Engineer: The target is an aromatic-ring-hydroxylating dioxygenase alpha subunit C-terminal domain-containing protein from Rhodobacterales: MLVNSDALFPYPIEPGTRIVPEVTMRFPYRWWLNSELRLTADPEVRAAAFDLICISQDEDPPGTLPTNEEMLARMSGFTLDEWLRLMRRDPSPLHGWELANCGARGIRHYHPVCLRIAQEALSGDATP

The starting antibody Fv, numbered sequentially along each chain, is: VH: QVQLQQWGAGLLKPSETLSLTCGVYGESYKGYSWSWVRQPPGKRLEWIGEINRKRRTLYHPSLKSRVTISLDMSKNQFSLNLTSVTAADTAVYFCARYDANEKPGLDPWGQGTLVTVSS VL: DIQMTQSPSFVSASVGDRVTITCRASQGVSNEFAWYQQKPGKAPKLVIYAASKLQSGVPSRFSGSGSGTEFTLTISSLQPEDFATYYCQHDYVYTSFGQGTKLEIK

Co-folded model of the target and the binder:
């Protein structure tokens, strides 16, 4: 079933934007340690989810992930079957991710925390 | 306790769309997926697919091109649409709850609906 | 696609007998495996989940074992209400069921 992209959250980072390699991300570790995902998910799911948080920062736009299951599997280092097995879990590796309209990049997953990390990296503000 | 109750048309002609609805009573939708399974007369159970609270679907590959499962959280209902039916789709159709976490398995099940496809 | 093959297809046994039903998967499914009981005209009921764990409300005479590709369901002392068809099931990636074993009590 097709999703109506006009009704989705308009992702605020423009396509083609890249985080420069020299910037280290500020990871909100207290959020992670107290998250439902980290506290309750199977270890395999937690590992995949953490990798995806990091992977998203190199995506276009930063802080997003594709919706295609085969691409998600490859990005995470899984076969498609292995990925689908993890996605049947609750929490799944995409726990907390939502759909967004990413303009020319189409519909992608975003995570509010990954968006904040990317915005901070793009602003160049190292420490307030 | 959770109880599932299902309804929909039981007699179809070839090429029509099968449409069934399952109501969920006494349950929230946390941690569960909602499944459809069918059983042709005298044959084994056939899993059709499932939908979770995030509306992510998973369909058996043999049926994927014809199946749509939908979730209406405001009504605590989920539905099955199967397009372009033939006599091979004659079966008892069951809805069931799938627990992805603590007790992996289908429990409970709806009462079943016989769907007959005739000329 | 993972094929599930049950044996035997039919069992005829007396009350009090021990019955074992086996199921073979065409490839490994770890412990992502369950057993169901179905009586005529009724929906199936979950008996065993995660290969070996007993579902709530199921009598302790039922037990499951196995992992990977070979699984068994054992009923240690048959009761009249155990007359049913039993299905194995994996939920490794998709869900698939075996062809069933009909248990008749004599």
């Amino acid at each position: 079933m097709l999703v109506n992209s006009d009704a989705l959250f308009p992702y605020p980072i423009e396509p083609g934007t890249r985080i420069v390699p020299e910037v280290t991300m500020r990871f909100p570790y207290r959020w992670w340690l107290n998250s439902e995902l980290r506290l309750t998910a199977d270890p395999e799911v937690r590992a995949a989810a953490f990798d995806l948080i990091c992977i998203s920062q190199d995506e276009d736009p930063p802080g997003t992930l594709p919706t295609n299951e085969e691409m998600l599997a490859r990005m995470s280092g899984f076969t498609l079957d292995e990925w689908l097995r993890l996605m049947r879990r609750d929490p799944s590796p995409l726990h907390g991710w939502e759909l967004a309209n990413c303009g020319a990049r189409g519909i992608r997953h975003y995570h509010p925390v990954c968006l904040r990390i990317a915005q901070e990296a793009l602003s160049g503000d190292a420490t307030p | 306790q959770v109880q599932l109750q299902q309804w929909g048309a039981g007699l179809l002609k070839p090429s029509e769309t099968l449409s069934l609805t399952c109501g969920v009573y006494g349950e929230s939708y946390k941690g569960y997926s909602w499944s459809w399974v069918r059983q042709p007369p005298g044959k084994r159970l056939e899993w059709i697919g499932e939908i979770n609270r995030k509306r992510r679907t998973l369909y058996h590959p043999s049926l994927k091109s014809r199946v749509t499962i939908s979730l209406d959280m405001s009504k605590n209902q989920f539905s099955l649409n199967l397009t372009s039916v033939t006599a091979a789709d004659t079966a008892v159709y069951f809805c069931a709850r799938y627990d992805a976490n603590e007790k992996p398995g289908l429990d409970p099940w709806g009462q079943g609906t016989l769907v007959t496809v005739s000329s | 696609d993972i094929q599930m093959t049950q044996s035997p297809s039919f069992v005829s046994a007396s009350v009090g007998d021990r019955v074992t039903i086996t199921c073979r998967a065409s490839q490994g499914v770890s412990n992502e495996f369950a057993w169901y009981q179905q009586k005529p005209g009724k929906a199936p009921k979950l008996v065993i989940y995660a290969a070996s764990k007993l579902q709530s409300g199921v009598p302790s005479r039922f037990s499951g074992s196995g992992s990977g590709t070979e699984f068994t369901l054992t009923i240690s002392s048959l009761q009249p209400e155990d007359f049913a068809t039993y299905y194995c099931q994996h939920d490794y990636v998709y869900t698939s069921f075996g062809q069933g074993t009909k248990l008749e009590i004599k």

Analyst: None of these binders has been made or assayed, so every structure and outcome is a prediction.

Engineer: The first round is VH R56W. The arginine forms a salt bridge with target E69 and rests against M87. What happens?

Analyst: It is predicted to boost binding greatly and becomes the running best. Tryptophan hydrogen-bonds to target E69 and lies against both M87 and R88, while VH E50 also settles against R88. The broad ring probably covers more of this helix while keeping a polar link to the glutamate.

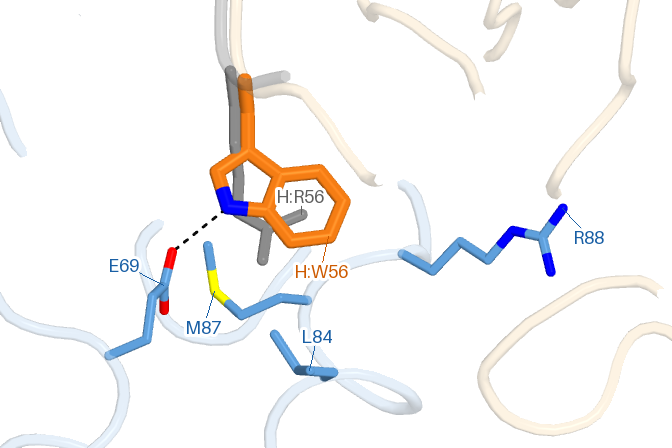
VH R56W beside target E69, L84, M87 and R88, with the old side chain gray, the new one orange and the target's residues blue. In every panel, a dashed line is a polar contact in that particular model; the description keeps to bonds found in a majority of the models.

Engineer: Next is VH G31R/Y98S. The glycine's backbone hydrogen-bonds to target D90, and the tyrosine leans on target R88.

Analyst: The pair scores level with the running best and is not kept. VH R31 forms a salt bridge with target E36 and contacts D90 and P91, but VH S98 has no steady partner. A gain and a loss may cancel.

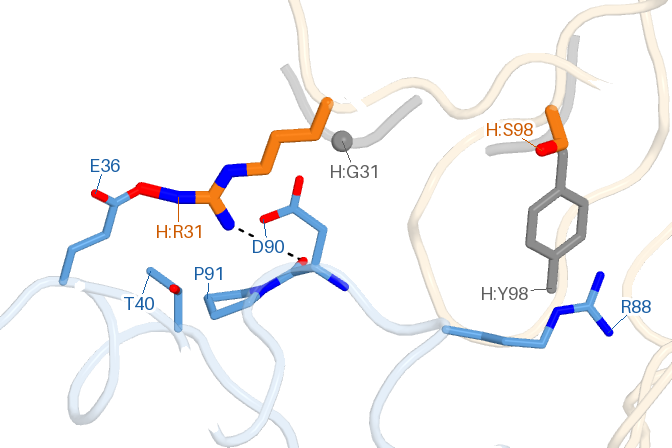
VH G31R/Y98S with target E36, T40, R88, D90 and P91.

Engineer: What about VL V93M? The valine touches target D81, and its backbone hydrogen-bonds to target R88.

Analyst: That scores below the running best, so valine stays. Methionine makes the same contacts, which leaves the drop unexplained.

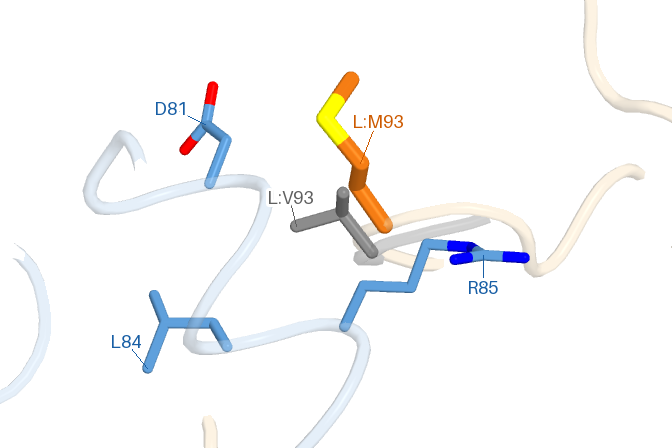
VL V93M with target D81, L84 and R85.

Engineer: In the running best, VH R53 only grazes target D90. How does R53V fare?

Analyst: Predicted binding is about the same, and arginine stays. Valine has no lasting contact, and VH G31 loses its hydrogen bond to target D90, apparently at little cost.

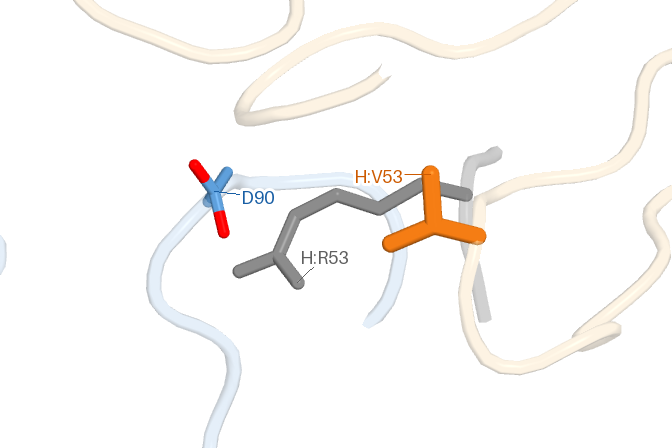
VH R53V near target D90.

Engineer: VH E50 sits against target R88 and forms a salt bridge with it. What does E50Y do?

Analyst: It is predicted to diminish binding and is dropped. Tyrosine still touches target R88 but cannot pair with its charge, and VH L58 and Y98 lose their hold on it. VL E32 switches a salt bridge from target R89 to R88, which seems not to make up for the lost acid and disturbed packing.

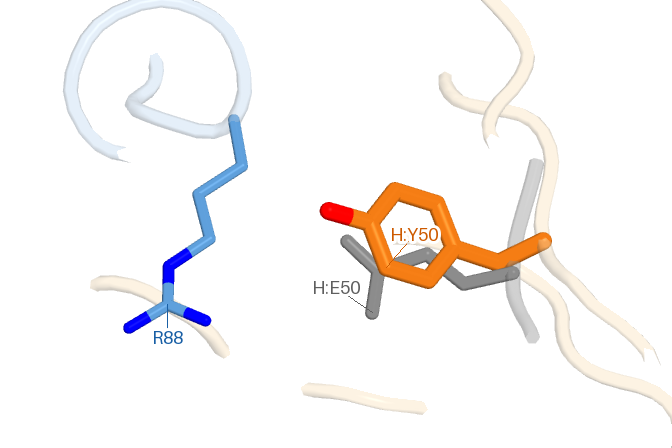
VH E50Y with target R88.

Engineer: Now take VH E102K with VL N31D. Neither original residue has a steady contact with the target.

Analyst: Together they score above the running best, and both are carried forward. Neither new residue makes a steady contact either. Elsewhere, VH W56 reaches target L84 and VH A100 forms a backbone hydrogen bond with target D90, though VH E50's packing and VL Y94's hydrogen bond to target R88 disappear. Longer-range electrostatics or a loop shift could be responsible, and this round cannot divide the credit.

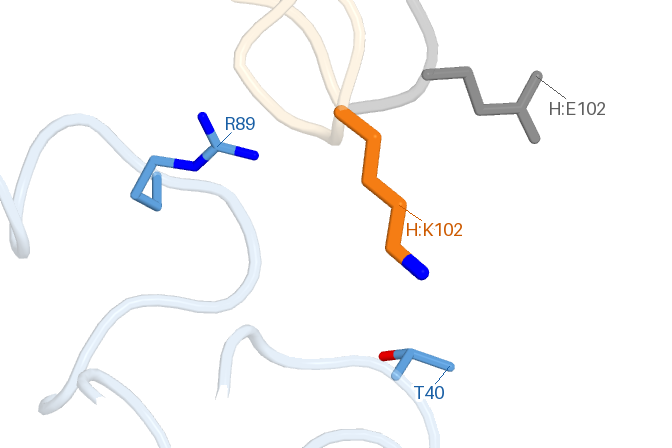
VH E102K near target T40 and R89.

Engineer: VH W56 now hydrogen-bonds to target E69 and covers L84, M87 and R88. What follows from W56R?

Analyst: The reversion scores below the running best, so tryptophan stays. Arginine restores the salt bridge to target E69 but lies against only M87, and VH N101 loses its hydrogen bond to target D90. Covering the helix appears to be worth more than the charge pair.

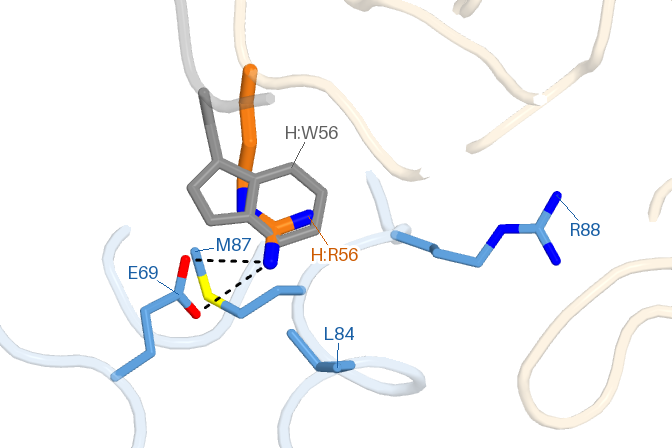
VH W56R with target E69, L84, M87 and R88.

Engineer: Suppose VH W56R comes with VL D91S. Besides the tryptophan's helix contacts, that involves an aspartate whose backbone hydrogen-bonds to target R88.

Analyst: The combination is predicted to diminish binding and is set aside. VL S91 keeps the backbone bond, while VH R56 again covers less of the helix and VH L58 leaves target L84. Losing the ring could account for the result alone.

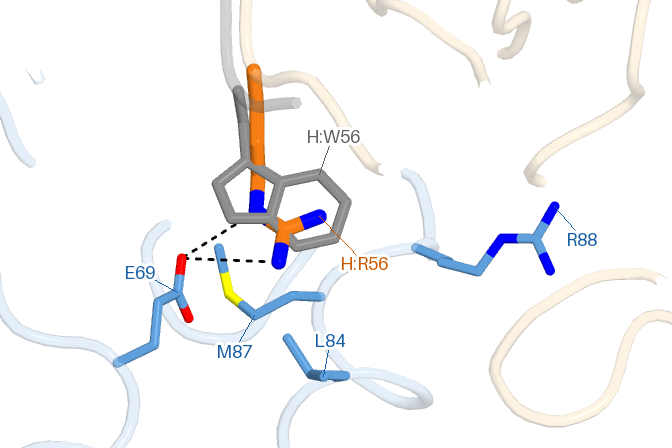
VH W56R, from the round with VL D91S, beside target E69, L84, M87 and R88.

Engineer: And VH W56R with VL T95R? The tryptophan spans that same patch, and the threonine hydrogen-bonds to target R88.

Analyst: This scores far below the running best and is discarded. No reliable binding arrangement emerges, so there are no new contacts to read. Since VH W56R alone costs less, VL T95R probably adds harm, perhaps by placing a long, positive side chain beside target R88.

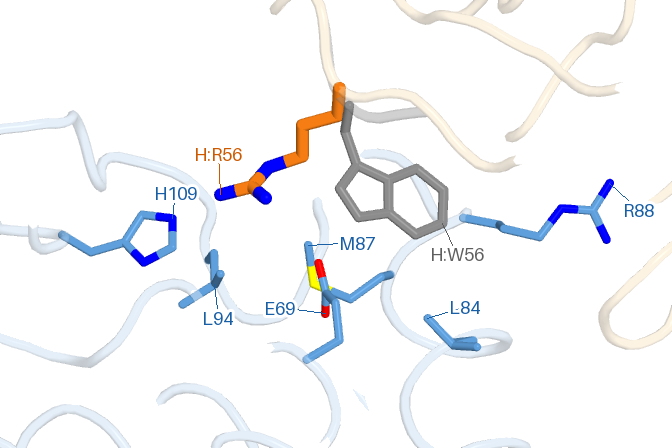
VH W56R, from the round with VL T95R, beside target E69, L84, M87, R88, L94 and H109.

Engineer: VL E32 forms a salt bridge with target R85. How does E32D compare?

Analyst: It scores on a par with the running best and is not adopted. Aspartate keeps the bridge, suggesting that either length of acid can reach.

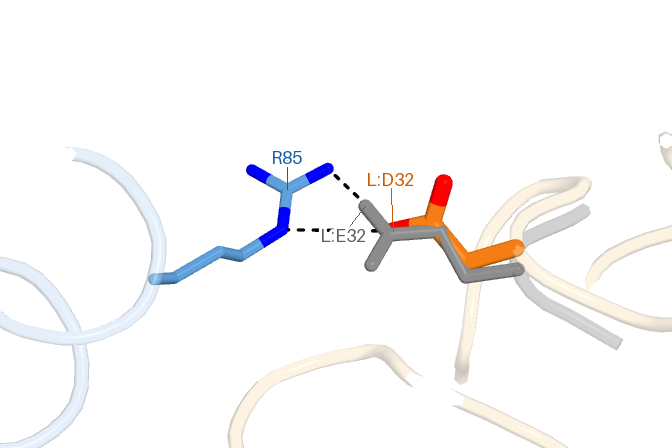
VL E32D with target R85.

Engineer: Then comes VH R55G/Y98F. The arginine has no regular partner, and the tyrosine rests on target R88.

Analyst: Predicted binding hardly moves, and the running best stands. Glycine also lacks a partner, and phenylalanine preserves the contact with target R88, so the tyrosine's hydroxyl looks dispensable.

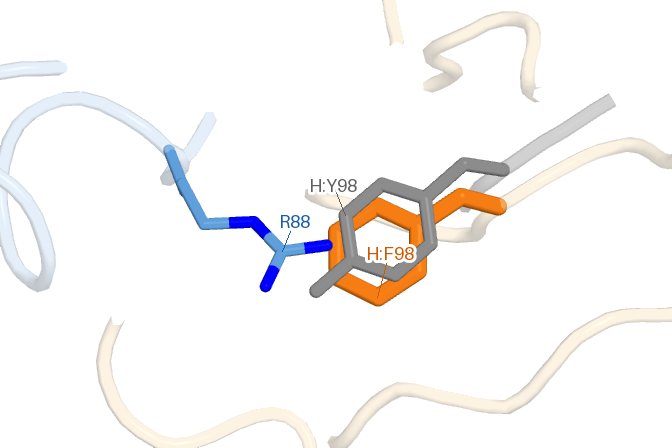
VH Y98F with target R88.

Engineer: What of VH W56D with VL Y92S? The tryptophan contacts target E69, L84, M87 and R88, and the tyrosine lies along target R85.

Analyst: They are predicted to diminish binding sharply, and neither is kept. The modelled complex is too uncertain to assign contacts. Two aromatic surfaces are gone, and aspartate might repel target E69, but the effects cannot be separated.

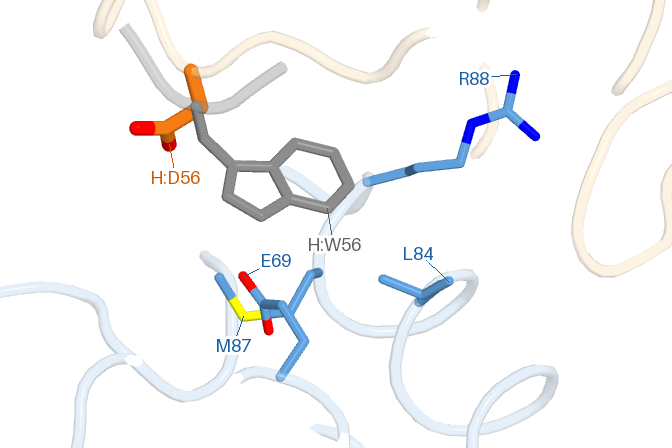
VH W56D with target E69, L84, M87 and R88.

Engineer: Consider VH Y98F/L106S. The tyrosine touches target R88, while the leucine has no steady target contact.

Analyst: The score is about even with the running best, which remains. Phenylalanine again holds the contact, and serine gains none. VH N101 loses its hydrogen bond to target D90 without evident penalty.

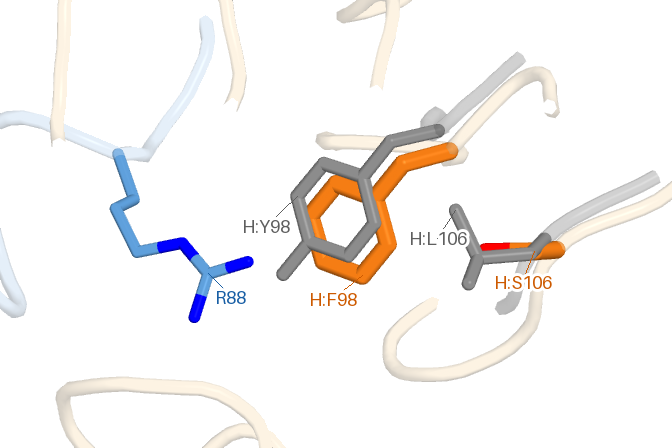
VH Y98F/L106S with target R88.

Engineer: What does VH R53Y make of the arginine's faint contact with target D90?

Analyst: No real change in binding is predicted, so it is not retained. Tyrosine just brushes target D90 too. With valine also tolerated, this position seems peripheral.

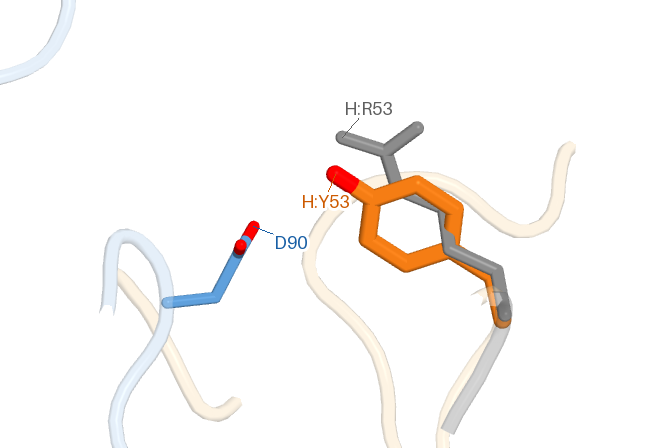
VH R53Y near target D90.

Engineer: How about VH W56R/K102E? The tryptophan covers the target helix and bonds to E69, while the lysine has no steady partner.

Analyst: That scores far below the running best and is left behind. Arginine contacts only target E69 and M87, and glutamate still has no partner. The fall exceeds that for VH W56R alone, suggesting that lysine is preferable to glutamate at VH 102, for reasons the contacts do not show.

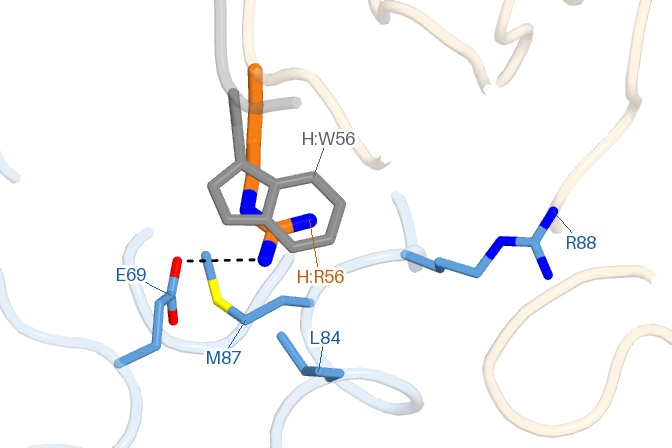
VH W56R, from the round with VH K102E, beside target E69, L84, M87 and R88.

Engineer: Next is VH G31D/P104R. The glycine's backbone bonds to target D90, and the proline skims target R89.

Analyst: It scores about the same as the running best and is not taken up. VH R104 forms a salt bridge with target D42 but presses against the like-charged R89. VH D31 sits near the acidic target D90, and VH K30 loses its bridge to target E36. These effects may offset one another.

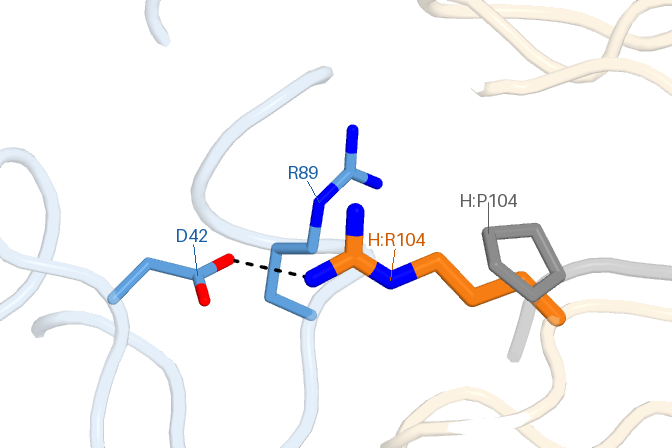
VH P104R with target D42 and R89.

Engineer: Which design is best overall?

Analyst: The one carrying VH R56W/E102K and VL N31D. It scores far above the start, with a moderately confident predicted interface: VH: QVQLQQWGAGLLKPSETLSLTCGVYGESYKGYSWSWVRQPPGKRLEWIGEINRKRWTLYHPSLKSRVTISLDMSKNQFSLNLTSVTAADTAVYFCARYDANKKPGLDPWGQGTLVTVSS VL: DIQMTQSPSFVSASVGDRVTITCRASQGVSDEFAWYQQKPGKAPKLVIYAASKLQSGVPSRFSGSGSGTEFTLTISSLQPEDFATYYCQHDYVYTSFGQGTKLEIK

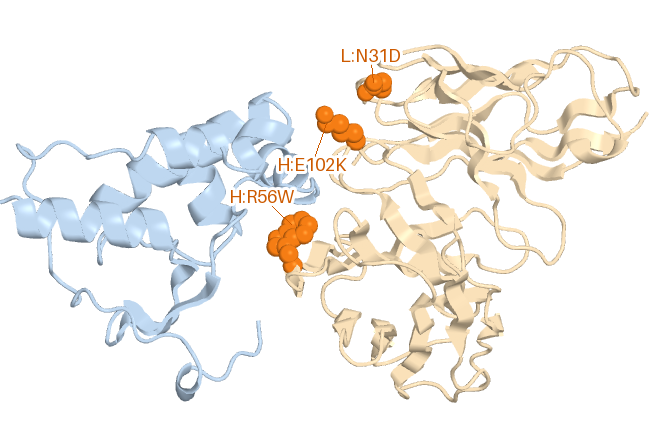
The final complex, with the target pale blue, the binder pale orange and side chains that differ from the start as orange spheres.

Engineer: So what does this target want from a binder?

Analyst: The predictions favor surrounding target R88 with an acid at VH 50, packing from VH W56, L58 and Y98, and hydrogen bonds from VL T95 and the backbone of VL 91 and 93. The clearest preference is tryptophan at VH 56, covering target L84 and M87 while bonding to E69.

Target R85 is met by VL Y92 and either acid at VL 32, and target D90 by VH G31, A100 and N101. Valine is favored over methionine at VL 93, and lysine over glutamate at VH 102. VH 53 is permissive, and phenylalanine serves at VH 98.

The predictions argue against arginine at VH 56 and tyrosine at VH 50. Less certainly, because they appear only in combinations, they also disfavor arginine at VL 95 and the pairing of VH W56D with VL Y92S.